Student: What is the target, and where does the binder sit on it?

Tutor: It is a cupin domain-containing protein from Alphaproteobacteria, annotated as (S)-ureidoglycine aminohydrolase; our sequence may be just one domain. The site combines strands and neighbouring loops, with aromatic, aliphatic and charged side chains. All structures and binding effects here are computed, and none is measured.

Student: The target sequence is: MQRFQIVNSVAGLDLGATNPKPTSVSGNQREAAKALFQSNDKALNIGIWDCSPGRFTADRAESSETCYILSGRVTLHDSDGRAQDLGAGDMMTLPKGWRGEWTIHEQTRKIYILHEDTDQSPMIMPLAARTDGSA

The starting binder, a nanobody, is: QVQLVETGGGLVQPGGSLKLSCAASGSSISDMDTGWYRQAPGKQRELVATMIRGRPRISEDSVKGRFTISRDNAKNTVYLQMNSLKPEDTAVYYCNAWRGSLDLFQYWGQGTQVTVSS

The predicted pose of the binder on its target:
């Protein structure tokens, strides 16, 4: 039986203990996260994340991430040198394949939506690469 | 899912060495990023070293030049070699692992105690 699910007051939700952000390159950043929803095939993951000021590297090689900033201020840095500032109320998508960095200017909370493409879609494969060395 | 087991901790005198192991099962460590952390009594957990996309990095300045992270894909194990140990290195050491694009879903080991005292 399908029923709606509610999480109240996400902006103030207690995320528990913090841990060091392993990809942090400055600021000795600490992060916390709490998962709120996962689809049955586990490809869609929604939750809340906090991070302290600093800079870290990010890699979306196998998934996309859409973020809504609940509070705080960040700068996204593309690998081609473009930068974009974001604050509370802004939403952005890091598409699958994106690599870059985040600068966290002040304690920041976001809603994240992670989507991992599954192998159940046979489309979008280069024909030459597939026929030569498909494993 | 992925399970991580740390071994190699123990009691050692100052100046000594230990090699910690983090054995993984349920997935290949070669497809994952990993880290070593430590937590001393009364302190928050701190990052010591990482292996991200195969690249080692020492994250804690006080252990730079003394600690080395490495990986053996055939044994599905990541290591922390700790040399020139000091009393301030006393802590529980933890390893973790995550898939690069799913870094919000980290797997943790149970920890292994390292005690450096005379």

How do they meet?

Tutor: Numbering runs sequentially along each chain, without an antibody scheme. The binder's CDR3 loop supplies Trp98, Arg99 and residues 101 to 105, which reach target residues including Pro22, Arg60, Tyr112 and Glu116. Its framework meets the target's Asn19, Pro20 and Arg30. Each trial modifies the baseline, the best design so far.

Student: What does G100R do?

Tutor: Predicted binding is stronger. The binder's Gly100 only grazes the target's Asp59 and Arg60, whereas arginine lies against Asp59 and forms a salt bridge. Reaching that carboxylate plausibly explains the gain, and this becomes the baseline.

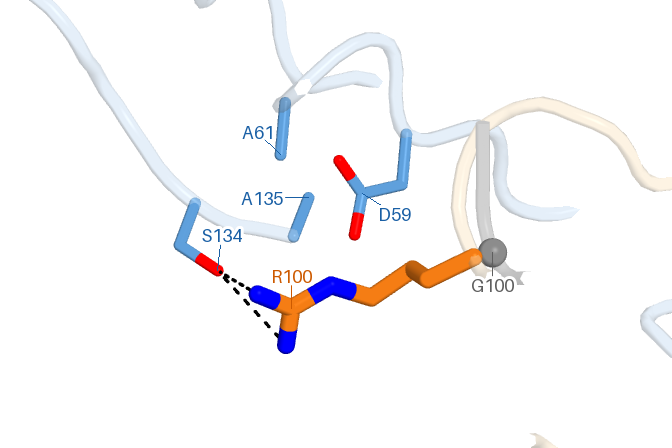
G100R is shown with the target's Asp59 and Ala61, with the old side chain gray, the new one orange and target residues blue. In every panel, a dashed line is a polar contact in that particular model; the discussion ignores those that don't recur across predictions.

Student: And L102R+L104F+F105L?

Tutor: This also strengthens predicted binding and is carried forward. Leu102 merely touches the target's Glu116; arginine makes a salt bridge there, contacts Leu114 and hydrogen-bonds to the Lys42 backbone. Phe104 keeps leucine's contacts with the target's Trp49, Tyr112 and Leu114 and adds Glu65 and Lys110. Leu105 trades the target's Asn45 for Tyr112. Although the binder's Arg100 loses its salt bridge, better charge pairing and packing may compensate. No single substitution can take the credit.

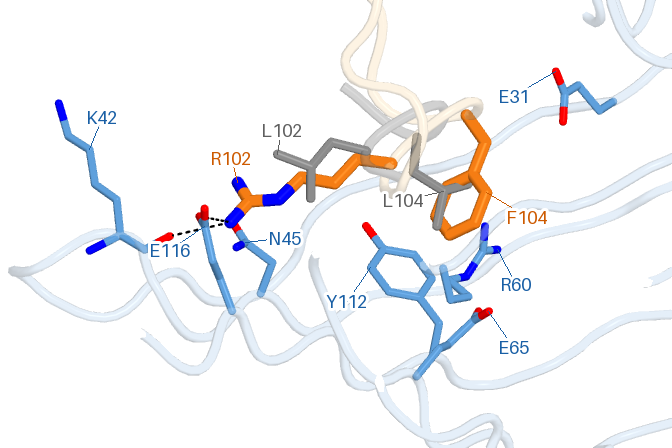
L104F and L102R appear with the target's Lys42, Glu65, Tyr112 and Glu116.

Student: What about R100I+R102E?

Tutor: Predicted binding is about the same, so the baseline stays. Ile100 skims the target's Asp59, much as arginine does in this baseline. Glu102 retains contact with the target's Leu114 but loses the Glu116 salt bridge and Lys42 hydrogen bond. The contacts don't explain why reversing the charge is tolerated.

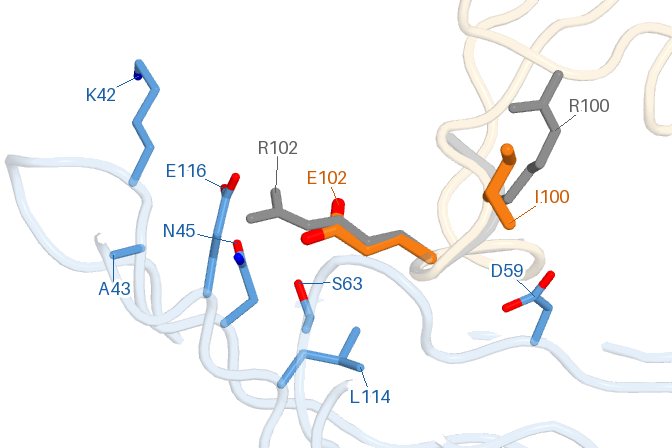
R102E and R100I are drawn with the target's Asp59, Leu114 and Glu116.

Student: How does L105V fare?

Tutor: It gives weaker predicted binding and is dropped. The binder's Leu105 rests against the target's Tyr112 and Leu114, while valine only brushes Tyr112. Both are hydrophobic, but valine is a carbon shorter and probably lacks the reach.

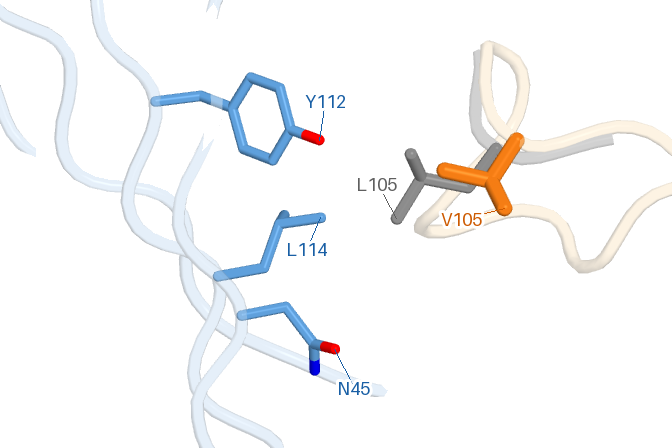
L105V is shown beside the target's Asn45, Tyr112 and Leu114.

Student: What happens with R99G+R102L+L105I?

Tutor: Predicted binding is far weaker. Gly99 gives up salt bridges to the target's Glu62 and Glu116. Leu102 touches the target's Asn45 and Leu114 but cannot pair with Glu116. Ile105 leaves the target's Tyr112 and Leu114, scarcely reaching Asn45. Losing charge pairs and packing together may be the cause, and we keep none of these.

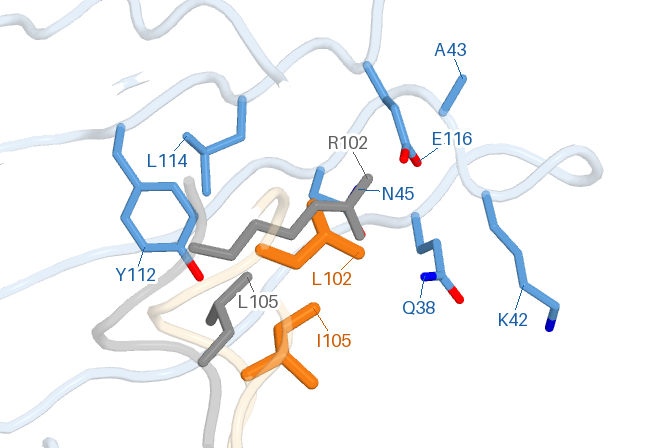
R102L and L105I appear with the target's Asn45, Tyr112, Leu114 and Glu116.

Student: And R99K alone?

Tutor: There is little change in predicted binding, and arginine stays. Lysine keeps the positive charge but replaces the salt bridges to the target's Glu62 and Glu116 with a glancing contact at Glu116. Those bridges apparently contribute little, perhaps because water competes for the charges.

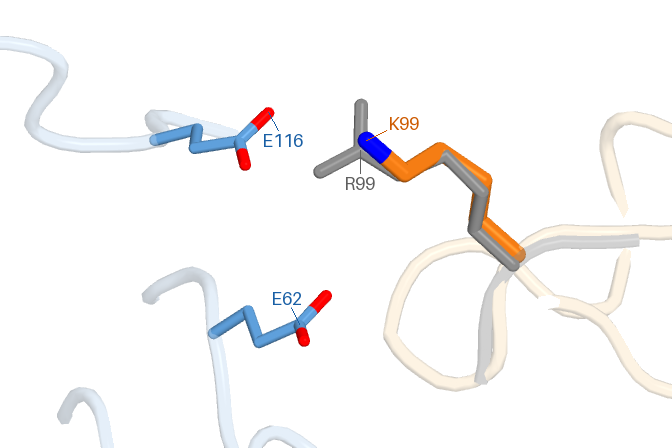
R99K is drawn with the target's Glu62 and Glu116.

Student: What comes of S101G+D103E+L105F?

Tutor: Much weaker predicted binding, so the baseline holds. Ser101 nestles against the target's Arg60, Glu62 and Ser63, hydrogen-bonding to the backbone of Ala61 and Glu62; glycine instead makes backbone hydrogen bonds with Asp59 and Ser63. Glu103 keeps the salt bridge to the target's Arg60 but loses Lys21, and Phe105 exchanges Tyr112 for Asn45. The binder's Arg99 also loses its bridges. Glycine may loosen the loop, but the effects cannot be separated.

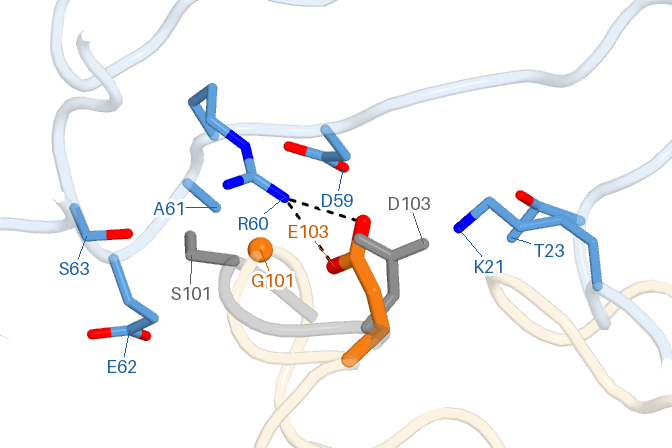
S101G and D103E are shown with the target's Lys21, Asp59, Arg60 and Ser63.

Student: How about R53S+S101D?

Tutor: Predicted binding is stronger, making this the new baseline. In CDR2, Ser53 has no lasting target contact: it gives up a salt bridge to the target's Asp59 but also removes a positive charge near the target's own Arg99. Asp101 lies along the target's Arg60, Ala61 and Glu62 and hydrogen-bonds to both the backbone and side chain of Ser63, a good use of a short carboxylate. The binder's Arg102 also gains a hydrogen bond to that serine, while its Asp103 loses the Arg60 bridge. Either relieved repulsion or the new bonds could account for the gain.

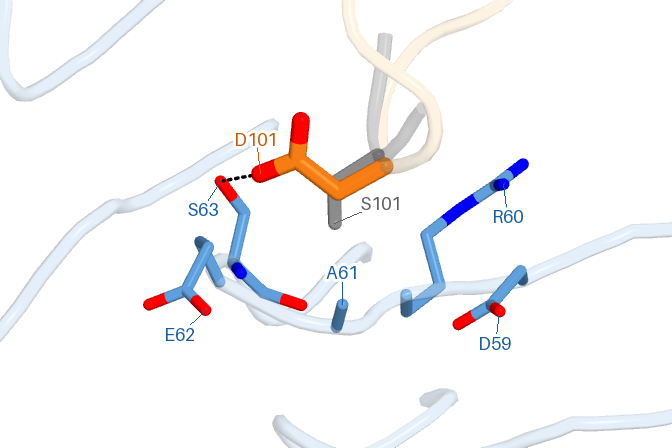
S101D appears with the target's Arg60, Ala61, Glu62 and Ser63.

Student: What does R100H do?

Tutor: It leaves predicted binding essentially unchanged and is not adopted. In this baseline the binder's Arg100 again forms a salt bridge with the target's Asp59. Histidine keeps the contact and offers a hydrogen bond, so a full positive charge seems unnecessary.

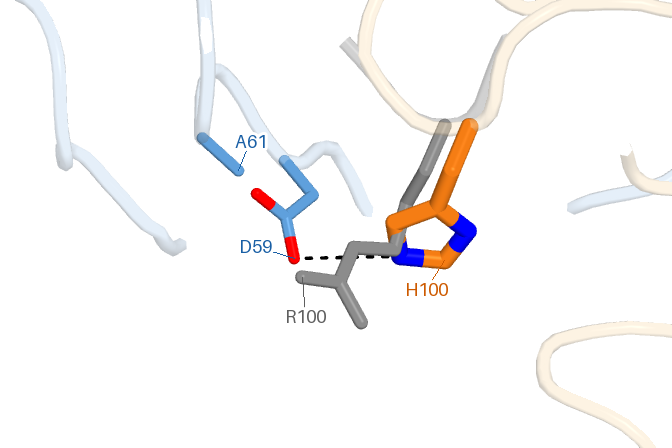
R100H is drawn with the target's Asp59 and Ala61.

Student: And F104N?

Tutor: Predicted binding holds about level, and phenylalanine stays. Its ring covers the target's Trp49, Glu65, Tyr112 and Leu114; asparagine touches Tyr112 and hydrogen-bonds to Glu65. The binder's Asp103 also regains its bridge to the target's Arg60. Polar interactions may offset the lost packing at this chemically mixed patch.

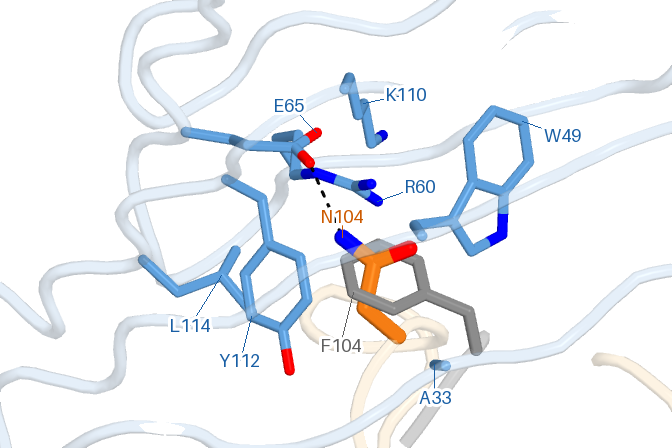
F104N is shown with the target's Trp49, Glu65, Tyr112 and Leu114.

Student: What about R102Y+L105G?

Tutor: The pair makes predicted binding far weaker and is discarded. Tyr102 swaps arginine's bonds to the target's Ser63 and Glu116 for a hydrogen bond to Asn45 and contact with Leu114. Gly105 leaves the target's Tyr112 and hardly reaches Glu31. The binder's Asp103 also loses its bridge to the target's Lys21, suggesting that the disturbance spreads along the loop.

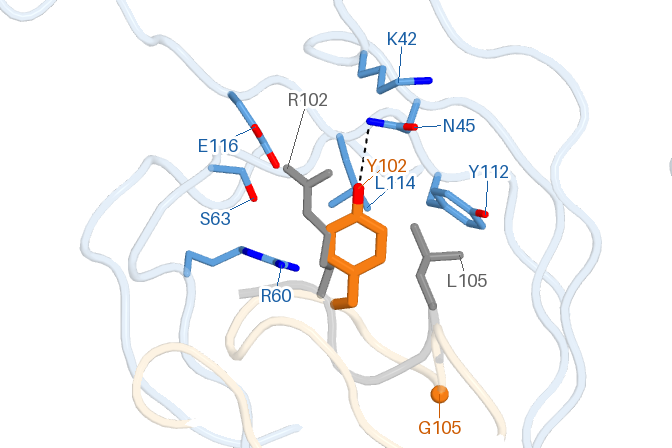
R102Y and L105G appear with the target's Asn45, Ser63, Tyr112 and Glu116.

Student: How does D103Y turn out?

Tutor: Predicted binding is much weaker, so aspartate stays. The binder's Asp103 pairs with the target's Lys21 and touches Thr23, despite sitting near the like-charged Glu31. Tyrosine instead leans on the target's Trp49 and hydrogen-bonds to it, while binder residues 100 to 102 each lose a contact. A bulky neutral ring probably both forfeits the charge pair and displaces the loop.

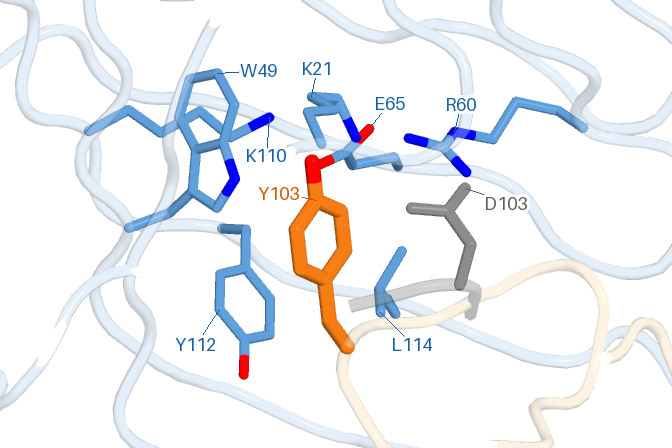
D103Y is shown with the target's Lys21, Trp49 and Arg60, with the old binder laid onto the new pose.

Student: And D101K+F104Y+L105W?

Tutor: That weakens predicted binding, and the baseline remains. Lys101 gains a salt bridge to the target's Glu116 but loses contact with Arg60 and Ala61, and now bonds to Ser63 only through its own backbone. Tyr104 preserves the ring contacts and adds hydrogen bonds to the target's Glu65 and Lys110. Trp105 moves from the target's Tyr112 to Ala35 and Gln38. The new bonds apparently fail to repay what is displaced, though no one substitution can be blamed.

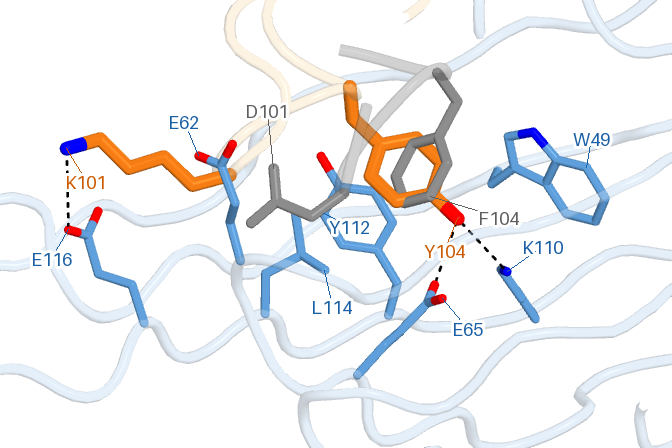
F104Y and D101K are drawn with the target's Glu62, Glu65, Lys110 and Glu116.

Student: What does R102Y do by itself?

Tutor: Predicted binding is weaker, so it is set aside. Tyrosine contacts the target's Asn45, Leu114 and Glu116 and hydrogen-bonds to Asn45 and Glu116, but arginine's salt bridge and Ser63 bond disappear. Since glutamate was tolerated here in an earlier pair, the rigid ring may matter more than the lost charge. The larger drop with R102Y+L105G suggests that removing the binder's Leu105 carries its own cost.

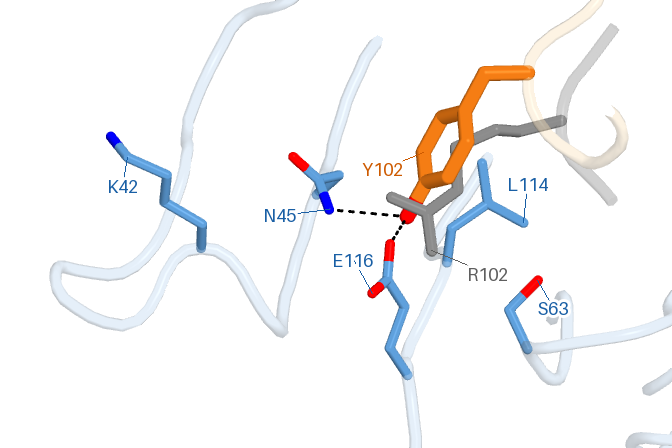
R102Y appears with the target's Asn45, Ser63, Leu114 and Glu116.

Student: How about R99S+D103E?

Tutor: Predicted binding hardly moves, and we keep the baseline. Ser99 loses the bridge to the target's Glu116, with no steady replacement. Glu103 keeps the target's Lys21 and Thr23 and adds a bridge to Arg60. The effects could cancel, but the result fits a dispensable arginine at binder position 99 and a preference for acid at 103.

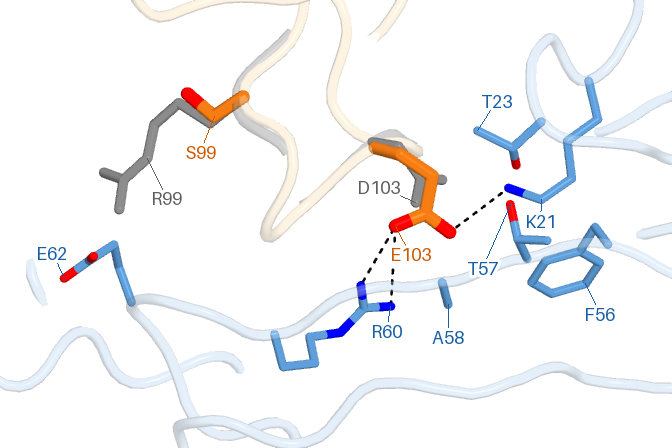
D103E and R99S are shown with the target's Lys21, Thr23, Arg60 and Glu62.

Student: What happens with W98A+D101F+L105W?

Tutor: Far weaker binding is predicted, and none is kept. Ala98 loses tryptophan's contact with the target's Pro22, which Trp105 now meets instead of Tyr112. Phe101 touches the target's Asp59, Ala61 and Glu62, but its ring cannot replace the hydrogen bonds to Ser63. The binder's Arg102 loses its bonds too, so the loop probably sits differently.

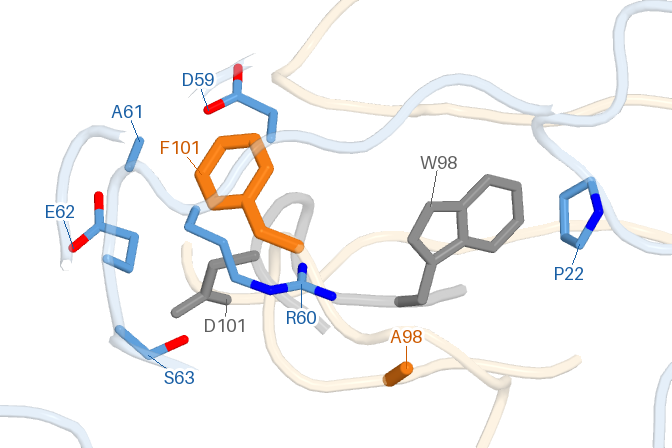
D101F and W98A appear with the target's Pro22, Asp59, Glu62 and Ser63.

Student: And R102N+F104W?

Tutor: Predicted binding comes out weaker, leaving the baseline in place. Asn102 trades the target's Ser63 and Glu116 for a hydrogen bond to Arg60 and contact with Leu114. Trp104 keeps phenylalanine's partners and adds the target's Ala33. The binder's Gln106 and Trp108 lose their contacts with the target's Glu31 and Asn19. The larger ring may shift the loop, but either substitution could be responsible.

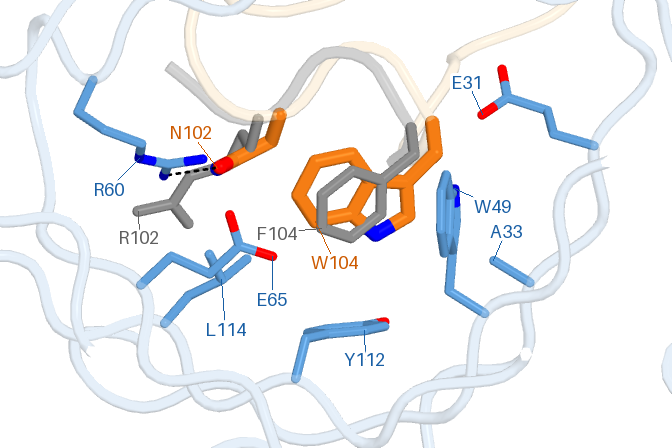
F104W and R102N are drawn with the target's Ala33, Trp49, Arg60 and Glu116.

Student: What about R100Y+F104R+L105S?

Tutor: Predicted binding is far weaker, and the baseline stands. Tyr100 leaves the target's Asp59 for Ala61. Arg104 retains only the target's Tyr112, and Ser105 makes no stable contact. Removing both hydrophobic side chains, while putting a positive charge near the target's Lys110, plausibly undermines the fit against the strands.

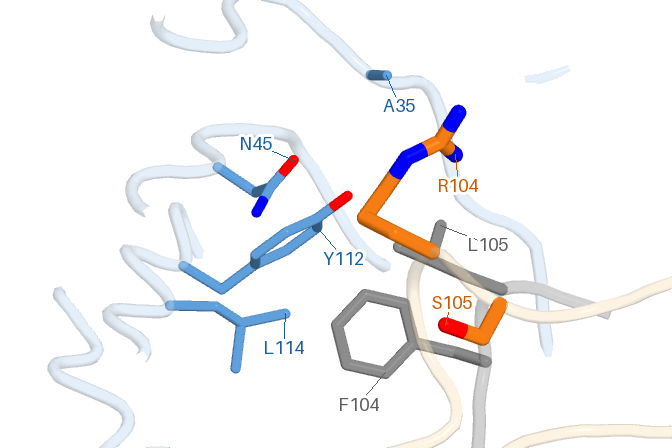
F104R and L105S are shown with the target's Asn45, Tyr112 and Leu114, with the old binder laid onto the new pose.

Student: Which design is best overall?

Tutor: The one carrying R53S+G100R+S101D+L102R+L104F+F105L. Its predicted binding is far stronger than the start's, and its interface is modelled with confidence.

Its sequence is: QVQLVETGGGLVQPGGSLKLSCAASGSSISDMDTGWYRQAPGKQRELVATMISGRPRISEDSVKGRFTISRDNAKNTVYLQMNSLKPEDTAVYYCNAWRRDRDFLQYWGQGTQVTVSS

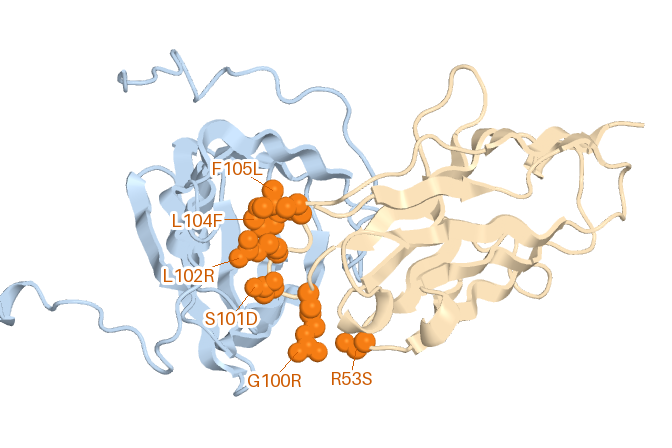
The whole final complex is shown with the target pale blue, the binder pale orange and side chains that differ from the start as orange spheres.

Student: So what does this target want from a binder?

Tutor: The predictions favor a CDR3 that combines polar contacts with a well-fitted hydrophobic patch. The clearest preferences are an acid at binder position 103, facing the target's Lys21, and leucine at 105, against Tyr112. At 100, arginine or histidine can engage the target's Asp59. Aspartate at 101, introduced alongside serine at 53, suits the target's Ser63, and arginine at 102 reaches Glu116, though its charge may not be essential. Phenylalanine at 104 covers the target's Trp49, Tyr112 and Leu114, yet asparagine does about as well. Position 99 is permissive, while the binder's Trp98 and framework keep their contacts with the target's Pro22, Pro20 and Arg30.

The predictions argue against tyrosine at binder positions 102 and 103 and against shortening Leu105. Glycine or bulky residues at 101, and tryptophan at 105, appear only in combinations with weaker predicted binding, so the case against them is less certain.